User: A phenylalanine stands out among the largely polar residues of this site on elongation factor Ts from Planctomycetota. How does the starting nanobody meet it?

Target: MAITAQQVNDLRQRTGAGLMECKGALAESGGDLEKAVDILRKKGRAKADKLADREAKAGRVGAYVHFNGKVAAMVELTSETDFVANTDDFQNLLRDIALHISFAKPTVVKREQLSPELIEREKAIFEDQVKGKPAEMAEKILQGKLEKGLFMQHVLLDQEFCNQEKFKGTISEMLKAVVGKIRENITVRRFAWFEIGTGAAASL

Starting nanobody: QVQLVESGGGLVQAGGSLRLSCAASGFTISSYNMAWYRQAPGKEREWVAAIIVGIGEIKYADSVKGRFTISRDNAKNTVYLQMNSLKPEDTAVYYCYVNVNGQYWGQGTQVTVSA

Predicted structure:
């Protein structure tokens, strides 16, 4: 019935959130740990959105080379201060993003970086694929194709993290969770990846 | 009216200790990341120690790890830097830092470590 100290401590250890935030999330969820985690993630995203305009000139570069040597990625992750870049949370996030890029092979960081010509061309293909369907059904199908066929394939921040067991959600959500925790703006400024024999991309 | 006032600097021989204090007003120190920076003559300002909000994670620059300890007293709204085993290379002006909708710095306190 009542929220126990053990429940609060478990949530705190799992999320790194403050004591009062954890108590509030457990009260809101009725003691459901997984629901409380989701509540804290939503609140962390709101905090991150408030910080998003802050200039972040510090940071760290990270890299991942897959164990077979055939794909590698490099990422520039920014912070507002050098001491935040030195935290475990920041460095773990950097490692996870570099690993993710090596597997998911995005071409841009955010949707605004997609060329309008690519968007128009892909949109026309999807619209042709729904030709002859009722307008309401066609629009719903088109939106799904844009999300899965364009944004999730090209846009890092829209991609779901490659290890959903470690973090369930998109790269944007994962980044915002850390920003909400450490209270500094963090961005992916740019990245590059190479794959033997097939391709490469860089977001600059 | 965010204000940070450092004190406790001075002249000390190598191997000695000093404790710096940063009295804060206009905000609650437990709600924001707090840090100590230092600036030696002719060099850029560098961070030395920080307390990260949330679970209170503490980080130190490699050059001071094991010698310096950052702490805070929320009741006094004051952040401390205990500096032990001081070296001449620690000579600098030490600044307290906070970001409360903008970066704020104290006036600094001079620490001079003689050989």
């Amino acid at each position: 019935m009542a929220i126990t100290a053990q429940q609060v401590n478990d949530l705190r250890q799992r999320t790194g959130a403050g004591l009062m935030e954890c108590k509030g999330a457990l009260a809101e969820s009725g003691g459901d740990l997984e629901k409380a985690v989701d509540i804290l993630r939503k609140k962390g995203r709101a905090k991150a959105d408030k910080l998003a305009d802050r200039e972040a000139k510090a940071g760290r570069v990270g890299a991942y080379v897959h164990f077979n040597g055939k794909v590698a990625a490099m990422v520039e992750l920014t912070s507002e201060t050098d001491f935040v870049a030195n935290t475990d949370d920041f460095q773990n996030l950097l490692r996870d993003i570099a690993l993710h890029i090596s597997f998911a092979k995005p071409t841009v960081v955010k949707r605004e970086q997609l060329s309008p010509e690519l968007i128009e061309r892909e949109k026309a293909i999807f619209e042709d694929q729904v030709k002859g369907k009722p307008a309401e059904m066609a629009e719903k199908i088109l939106q799904g194709k844009l999300e899965k066929g364009l944004f999730m394939q090209h846009v890092l921040l829209d991609q779901e993290f490659c290890n959903q067991e470690k973090f369930k959600g998109t790269i944007s959500e994962m980044l915002k969770a850390v920003v909400g925790k450490i209270r500094e703006n963090i961005t992916v400024r740019r990245f590059a990846w190479f794959e033997i024999g097939t391709g490469a991309a860089a977001s600059l | 009216q965010v204000q940070l006032v450092e004190s406790g600097g001075g002249l000390v021989q190598a191997g000695g200790s000093l404790r710096l204090s940063c009295a804060a007003s206009g905000f609650t120190i437990s709600s924001y990341n707090m840090a100590w920076y230092r600036q030696a003559p002719g060099k850029e300002r560098e961070w030395v120690a920080a307390i990260i909000v949330g679970i209170g994670e503490i980080k130190y620059a490699d050059s001071v790890k094991g010698r310096f300890t950052i702490s805070r007293d929320n009741a006094k709204n004051t952040v401390y830097l205990q500096m032990n085993s001081l070296k001449p290379e620690d000579t600098a002006v030490y600044y307290c830092y906070v970001n409360v909708n903008g970066q704020y710095w104290g006036q600094g306190t001079q620490v001079t470590v003689s050989a």

Model: That is target Phe83, on a helix, surrounded by binder Asn33, Ala35, Tyr37, Trp47, Ala50, Ile52 and Tyr97, numbered sequentially rather than by an antibody scheme. All structures and outcomes here are computed, not measured. Each variant is compared with its parent, the best design so far.

User: Binder Ile52 in CDR2 rests against target Phe83 and Thr87, and Asn99 in CDR3 hydrogen-bonds to target Glu80. Is it true that I52L with N99R would leave binding unaffected?

Model: No, predicted binding would drop sharply, so the starting design stays. The variant has no reliable placement on the target, and the pair alone cannot show which swap is responsible.

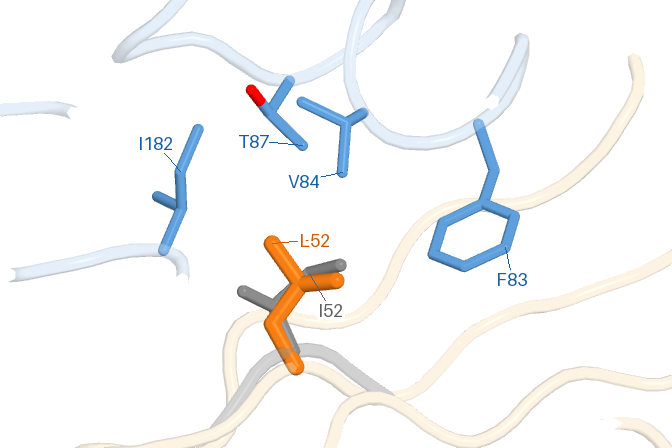
I52L beside target Phe83 and Thr87, with the old side chain gray, the new one orange and target residues blue. Throughout, dashed lines are the polar contacts of just the one model drawn; the text goes by what most predictions agree on, which may be fewer bonds.

User: Binder Ala50 in CDR2 touches target Phe83. Does A50W leave binding unchanged?

Model: No, modelled binding goes far down, and the swap is dropped. No credible complex emerges. Alanine's methyl probably leaves room for the target's ring that tryptophan would fill.

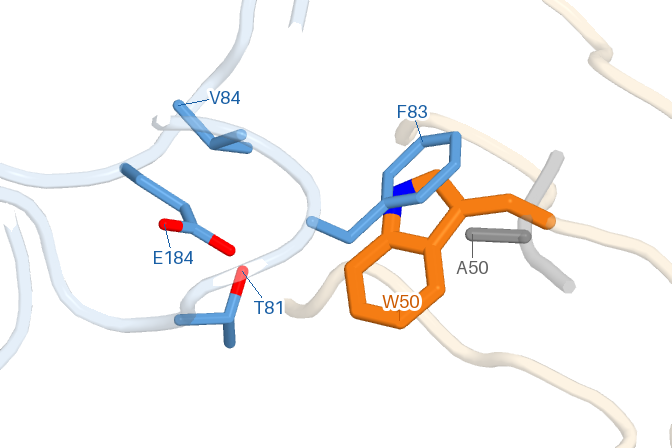
A50W with target Thr81, Phe83, Val84 and Glu184.

User: If we make I52L alone, changing that contact with target Phe83 and Thr87, do we lose affinity?

Model: Yes, predicted affinity falls steeply, so Ile52 stays. This swap is enough to leave the docking uncertain without N99R. Leucine is just as large but branches farther from the backbone, suggesting that shape matters here.

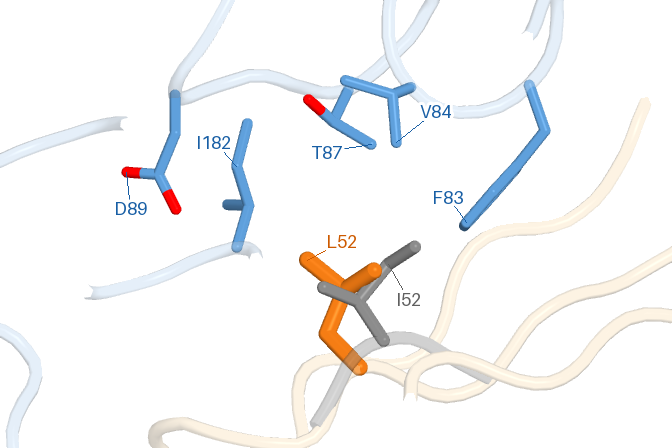
I52L with target Phe83, Val84, Thr87 and Ile182.

User: Binder Asn33 in CDR1 lies against target Phe83 and hydrogen-bonds to the backbone of target Ile182. Tell me whether the N33V variant gains or loses affinity.

Model: It loses a great deal of predicted affinity and is discarded. There is no dependable structure to inspect, but valine's side chain cannot hydrogen-bond, a plausible reason.

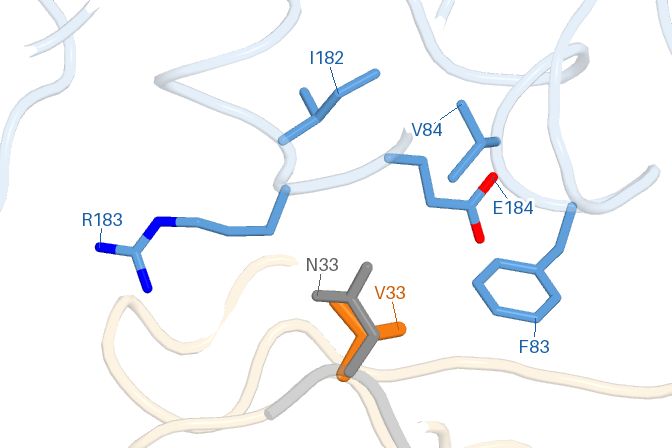
N33V laid onto the parent's pose, with target Phe83, Ile182 and Glu184.

User: Binder Ile29, also in CDR1, has no lasting target contact. Is it true that I29S, with N33T at that hydrogen-bonding position, would leave binding unaffected?

Model: No, computed binding would drop heavily, and neither swap is kept. The binder finds no convincing position. Threonine's hydroxyl may not reach where asparagine's amide does, though losing Ile29 could also disturb the loop.

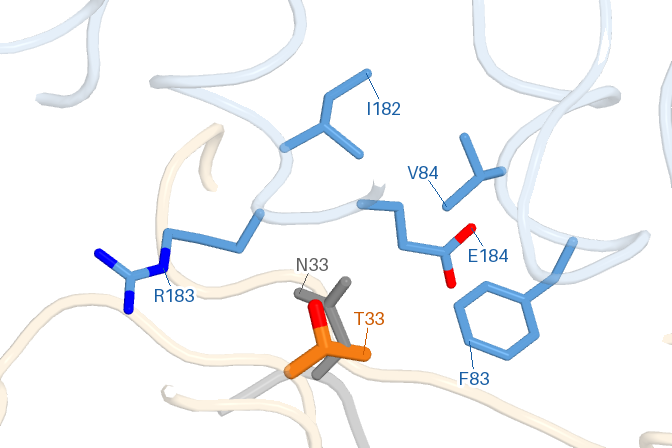
N33T with target Phe83, Ile182 and Glu184.

User: Binder Tyr97 in CDR3 contacts target Thr81 and Phe83, the ring that binder Ala50 also meets. Does A50L with Y97F leave binding unchanged?

Model: No, predicted binding goes down a long way, so the parent stands. Without a trustworthy complex, the cause is uncertain. Crowding by leucine would fit the A50W result, but this pair does not isolate it.

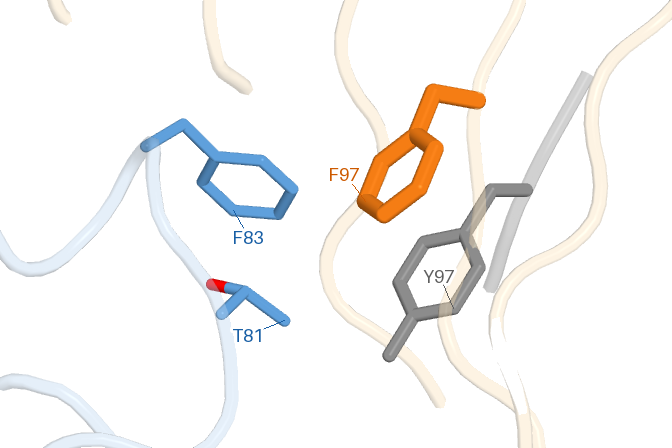
Y97F, one swap of the pair, with target Thr81 and Phe83.

User: If we make only Y97F, at the ring touching target Thr81 and Phe83, do we lose affinity?

Model: No, we gain predicted affinity, and this becomes the parent. Phe97 keeps both contacts. Binder Tyr37 gains a hydrogen bond to target Asp82, and binder Gln103 one to the backbone of target Glu80, while binder Lys59 stops leaning on target Asn86. Removing the hydroxyl may let this face settle more comfortably. The result also points to A50L as the previous variant's problem.

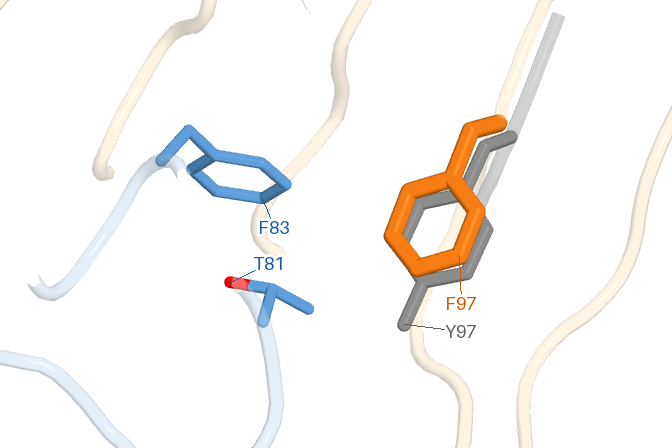
Y97F with target Thr81 and Phe83.

User: In CDR2, Val53 touches target Arg183, while Lys59 now touches target Thr87 and forms a salt bridge with target Asp88. Tell me whether V53I with K59M gains or loses affinity.

Model: Neither; predicted affinity is about the same, and the parent stays. Binder Ile53 still meets Arg183, and Met59 lies against target Asn86 and Thr87. Binder Ile52 leaves Thr87, and binder Glu57 no longer sits near the like-charged Asp88. The salt bridge may be dispensable, or its loss offset.

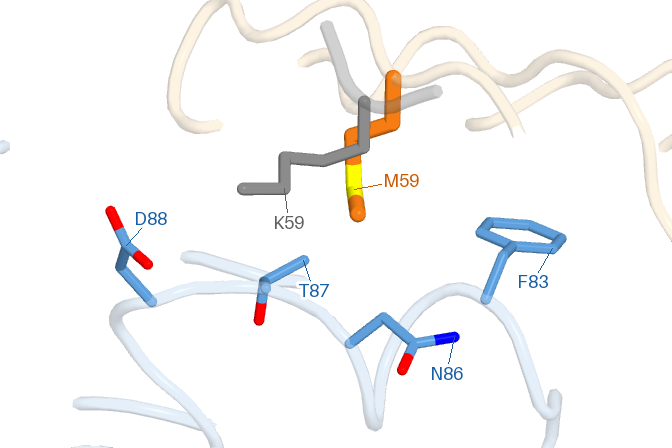
K59M with target Asn86, Thr87 and Asp88.

User: Binder Ile52 contacts target Phe83, Thr87 and Ile182 in this parent, and Gly54 in CDR2 shares a backbone hydrogen bond with target Gly18. Is it true that I52Y with G54Q would leave binding unaffected?

Model: No, binding is expected to drop drastically, so both are rejected. No clear binding arrangement appears. Tyrosine may overfill a spot where even leucine fits poorly, and glutamine may hinder the close backbone approach that glycine allows.

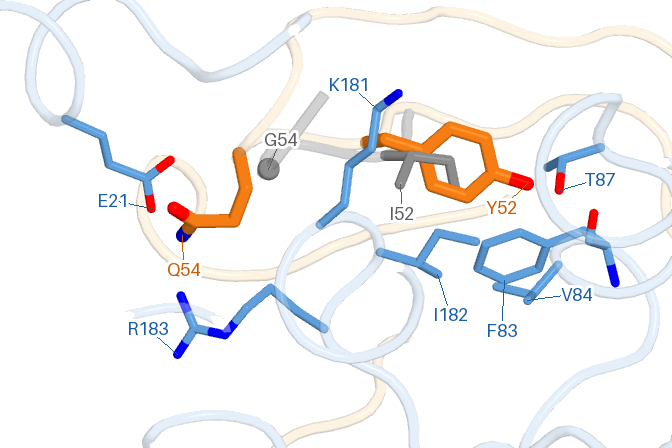
I52Y and G54Q with target Glu21, Phe83, Thr87 and Ile182.

User: In CDR1, Ser31 grazes target Arg183, while Asn33 still bridges target Phe83 and Ile182. Does S31N with N33Y leave binding unchanged?

Model: No, modelled binding goes down severely, and the parent is retained. The new contacts cannot be read reliably. Valine, threonine and tyrosine all lack Asn33's amide, making its loss the likelier cause, though S31N is not tested separately.

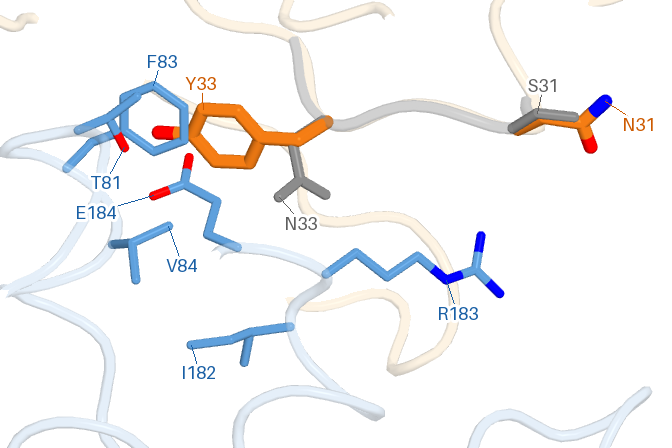
N33Y and S31N laid onto the parent's pose, with target Phe83, Ile182 and Arg183.

User: Take binder Ser31 again, brushing target Arg183, and Lys59, beside target Thr87 and Asp88. If we make S31E and K59Q, do we lose affinity?

Model: No, we gain it in the prediction, and both swaps carry forward. Binder Glu31 hydrogen-bonds through its backbone to Arg183. Binder Gln59 keeps the Thr87 contact and trades the salt bridge for a hydrogen bond to target Asn86, while binder Glu57 is no longer close to Asp88. An acid near arginine and less repulsion between acids could both help, but neither swap can take sole credit.

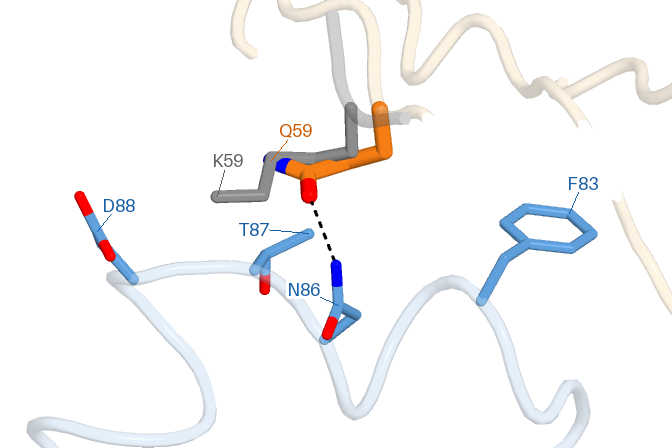
K59Q with target Asn86, Thr87 and Asp88.

User: Binder Phe97 sits against target Thr81 and Phe83. Tell me whether the F97Q variant gains or loses affinity.

Model: It loses predicted affinity, so Phe97 remains. Gln97 only skims those two residues. A flexible, polar side chain probably cannot replace the broad nonpolar surface that a ring offers the target's phenylalanine.

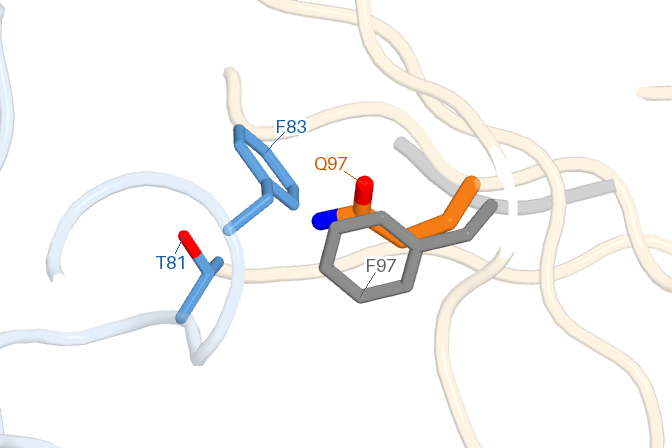
F97Q with target Thr81 and Phe83.

User: Binder Gln59 bonds to target Asn86 and touches Thr87, while Asn101 in CDR3 just reaches target Arg54. Is it true that Q59T with N101S would leave binding unaffected?

Model: Yes, predicted binding is essentially unaffected, and the parent stays. Binder Thr59 keeps the Asn86 hydrogen bond, and Ser101 still brushes target Arg54. Binder Glu31 loses its backbone bond to target Arg183, while binder Glu57 gains a bond to the backbone of target Asp88 but nears its negative charge. These small changes may cancel.

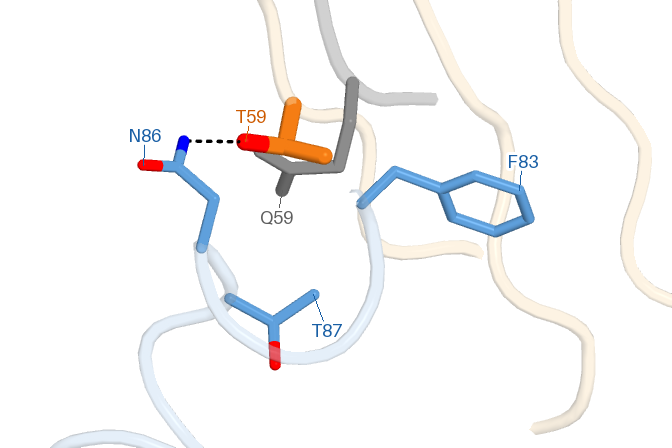
Q59T with target Phe83, Asn86 and Thr87.

User: Binder Ile55 in CDR2 now leans on target Lys181. Does I55S leave binding unchanged?

Model: No, computed binding goes down, so Ile55 is kept. Ser55 makes only glancing contact with target Gly16 and Asp89. The hydrogen bonds from binder Tyr37 and Gln103 disappear, although binder Glu57 gains one to the backbone of target Asp88. Serine is probably too small and polar to cover the lysine's hydrocarbon stem, letting the interface shift.

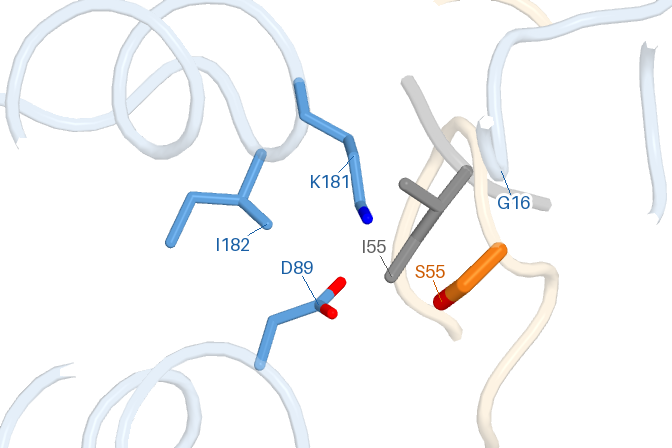
I55S with target Gly16, Asp89, Lys181 and Ile182.

User: If we make I55V and F97R, changing the binder's contacts with target Lys181 and with Thr81 and Phe83 respectively, do we lose affinity?

Model: Yes, predicted affinity falls a long way, and neither is adopted. No well-defined complex forms. Placing a charge against target Phe83 is a likely cause, given the F97Q result, though the shorter valine may contribute.

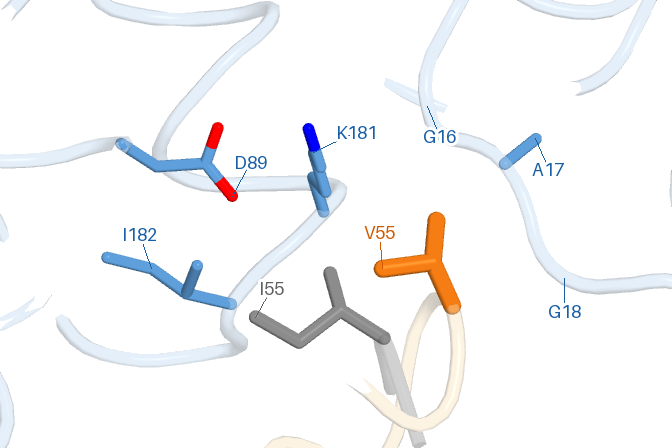
I55V with target Gly16, Asp89, Lys181 and Ile182.

User: In CDR3, Asn99 now hydrogen-bonds to target Arg54 and Glu80, while Gly102 has no consistent partner. Tell me whether N99Y with G102N gains or loses affinity.

Model: It loses heavily in predicted affinity, leaving the parent in place. The docking is too uncertain for contacts to explain why. Tyrosine may be too bulky, or the loop may need glycine's flexibility.

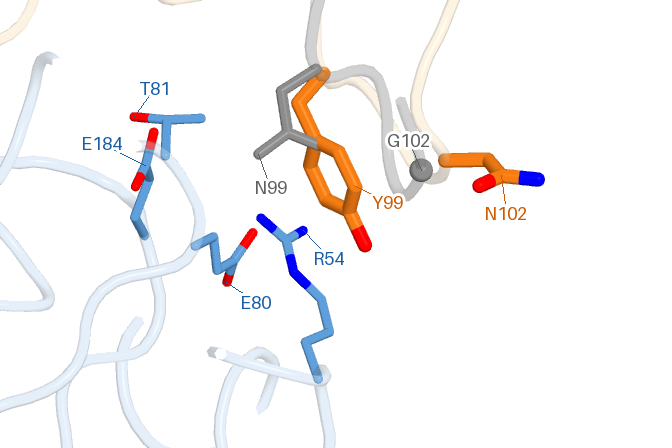
N99Y and G102N with target Arg54, Glu80, Thr81 and Glu184.

User: Binder Val53 rests on target Arg183, and binder Asn99 has those same hydrogen bonds. Is it true that V53P with N99L would leave binding unaffected?

Model: No, predicted binding would rise, making this the new parent. Binder Pro53 lightly touches target Glu21 and Arg183, and Leu99 gives up the hydrogen bonds to lie against target Glu80 and Glu184. Binder Asn33 gains a hydrogen bond to Glu184, and binder Ile55 adds contacts with target Thr87 and Ile182. Proline may stiffen CDR2 while leucine covers the glutamates' carbon stems, but their contributions cannot be separated.

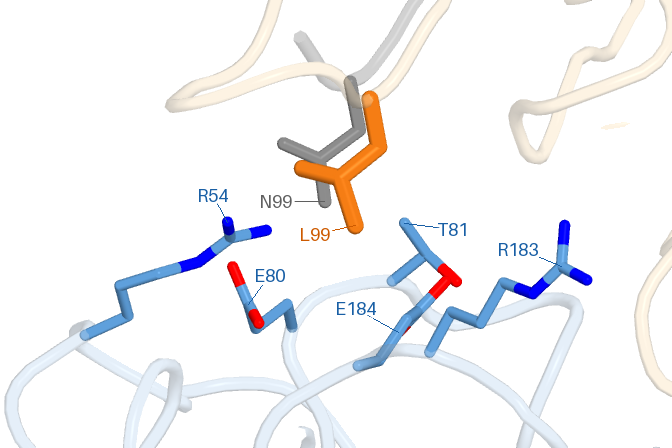
N99L with target Arg54, Glu80 and Glu184.

User: Binder Gln59 still bonds to target Asn86 and touches Thr87. Does Q59K leave binding unchanged?

Model: Yes, modelled binding is about unchanged, so Gln59 stays. Lysine contacts both residues and bonds to the Asn86 backbone, while binder Glu57 again nears target Asp88. This tolerance hints that S31E mattered more in the earlier pair, although the parent has changed since.

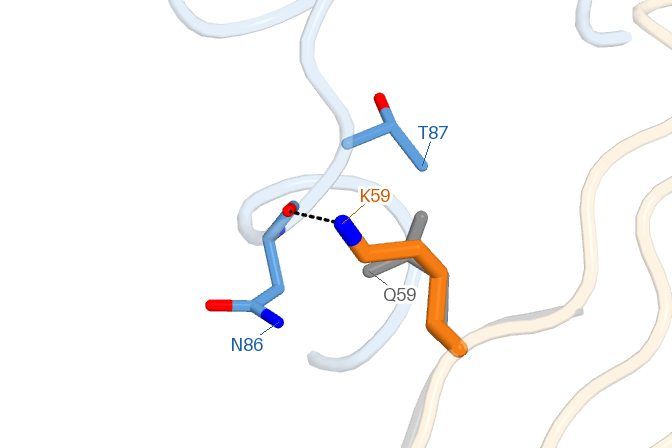
Q59K with target Asn86 and Thr87.

User: Which design comes out best overall?

Model: The one carrying S31E, V53P, K59Q, Y97F and N99L. It is predicted to bind far better than the start, with a confidently modelled interface where binder Glu31 also forms a salt bridge with target Arg183.

Final design: QVQLVESGGGLVQAGGSLRLSCAASGFTISEYNMAWYRQAPGKEREWVAAIIPGIGEIQYADSVKGRFTISRDNAKNTVYLQMNSLKPEDTAVYYCFVLVNGQYWGQGTQVTVSA

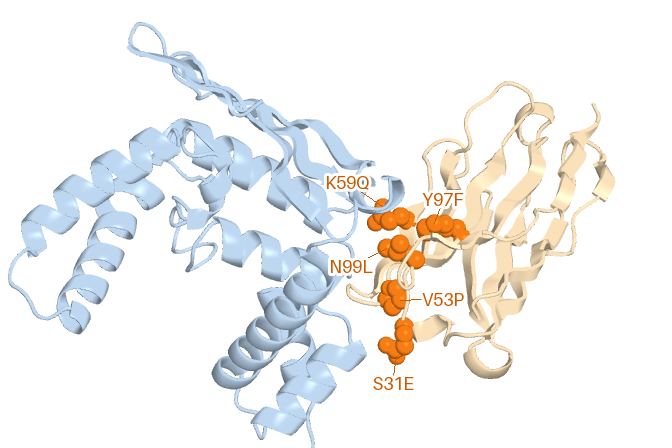
The whole final complex, with the target pale blue, the binder pale orange and side chains that differ from the start as orange spheres.

User: What does this target want from a binder?

Model: The predictions favor a snug pocket for target Phe83, lined by binder Asn33, Ala35, Tyr37, Trp47, Ala50, Ile52 and Phe97. That means a small residue at 50, isoleucine's shape at 52, a nonpolar ring at 97, and asparagine at 33 to bond with target Ile182 and Glu184.

Around the pocket, they favor a sizeable hydrophobic side chain at binder position 55 and, on evidence from paired swaps, glutamate at 31 and proline at 53 together with leucine at 99. Position 59 accepts varied chemistry. They disfavor bulk at 50, reshaping 52, replacing Asn33, serine at 55 and a polar chain in place of the ring at 97. Binder Gly54 and Gly102 are safest left alone, though neither is tested by itself.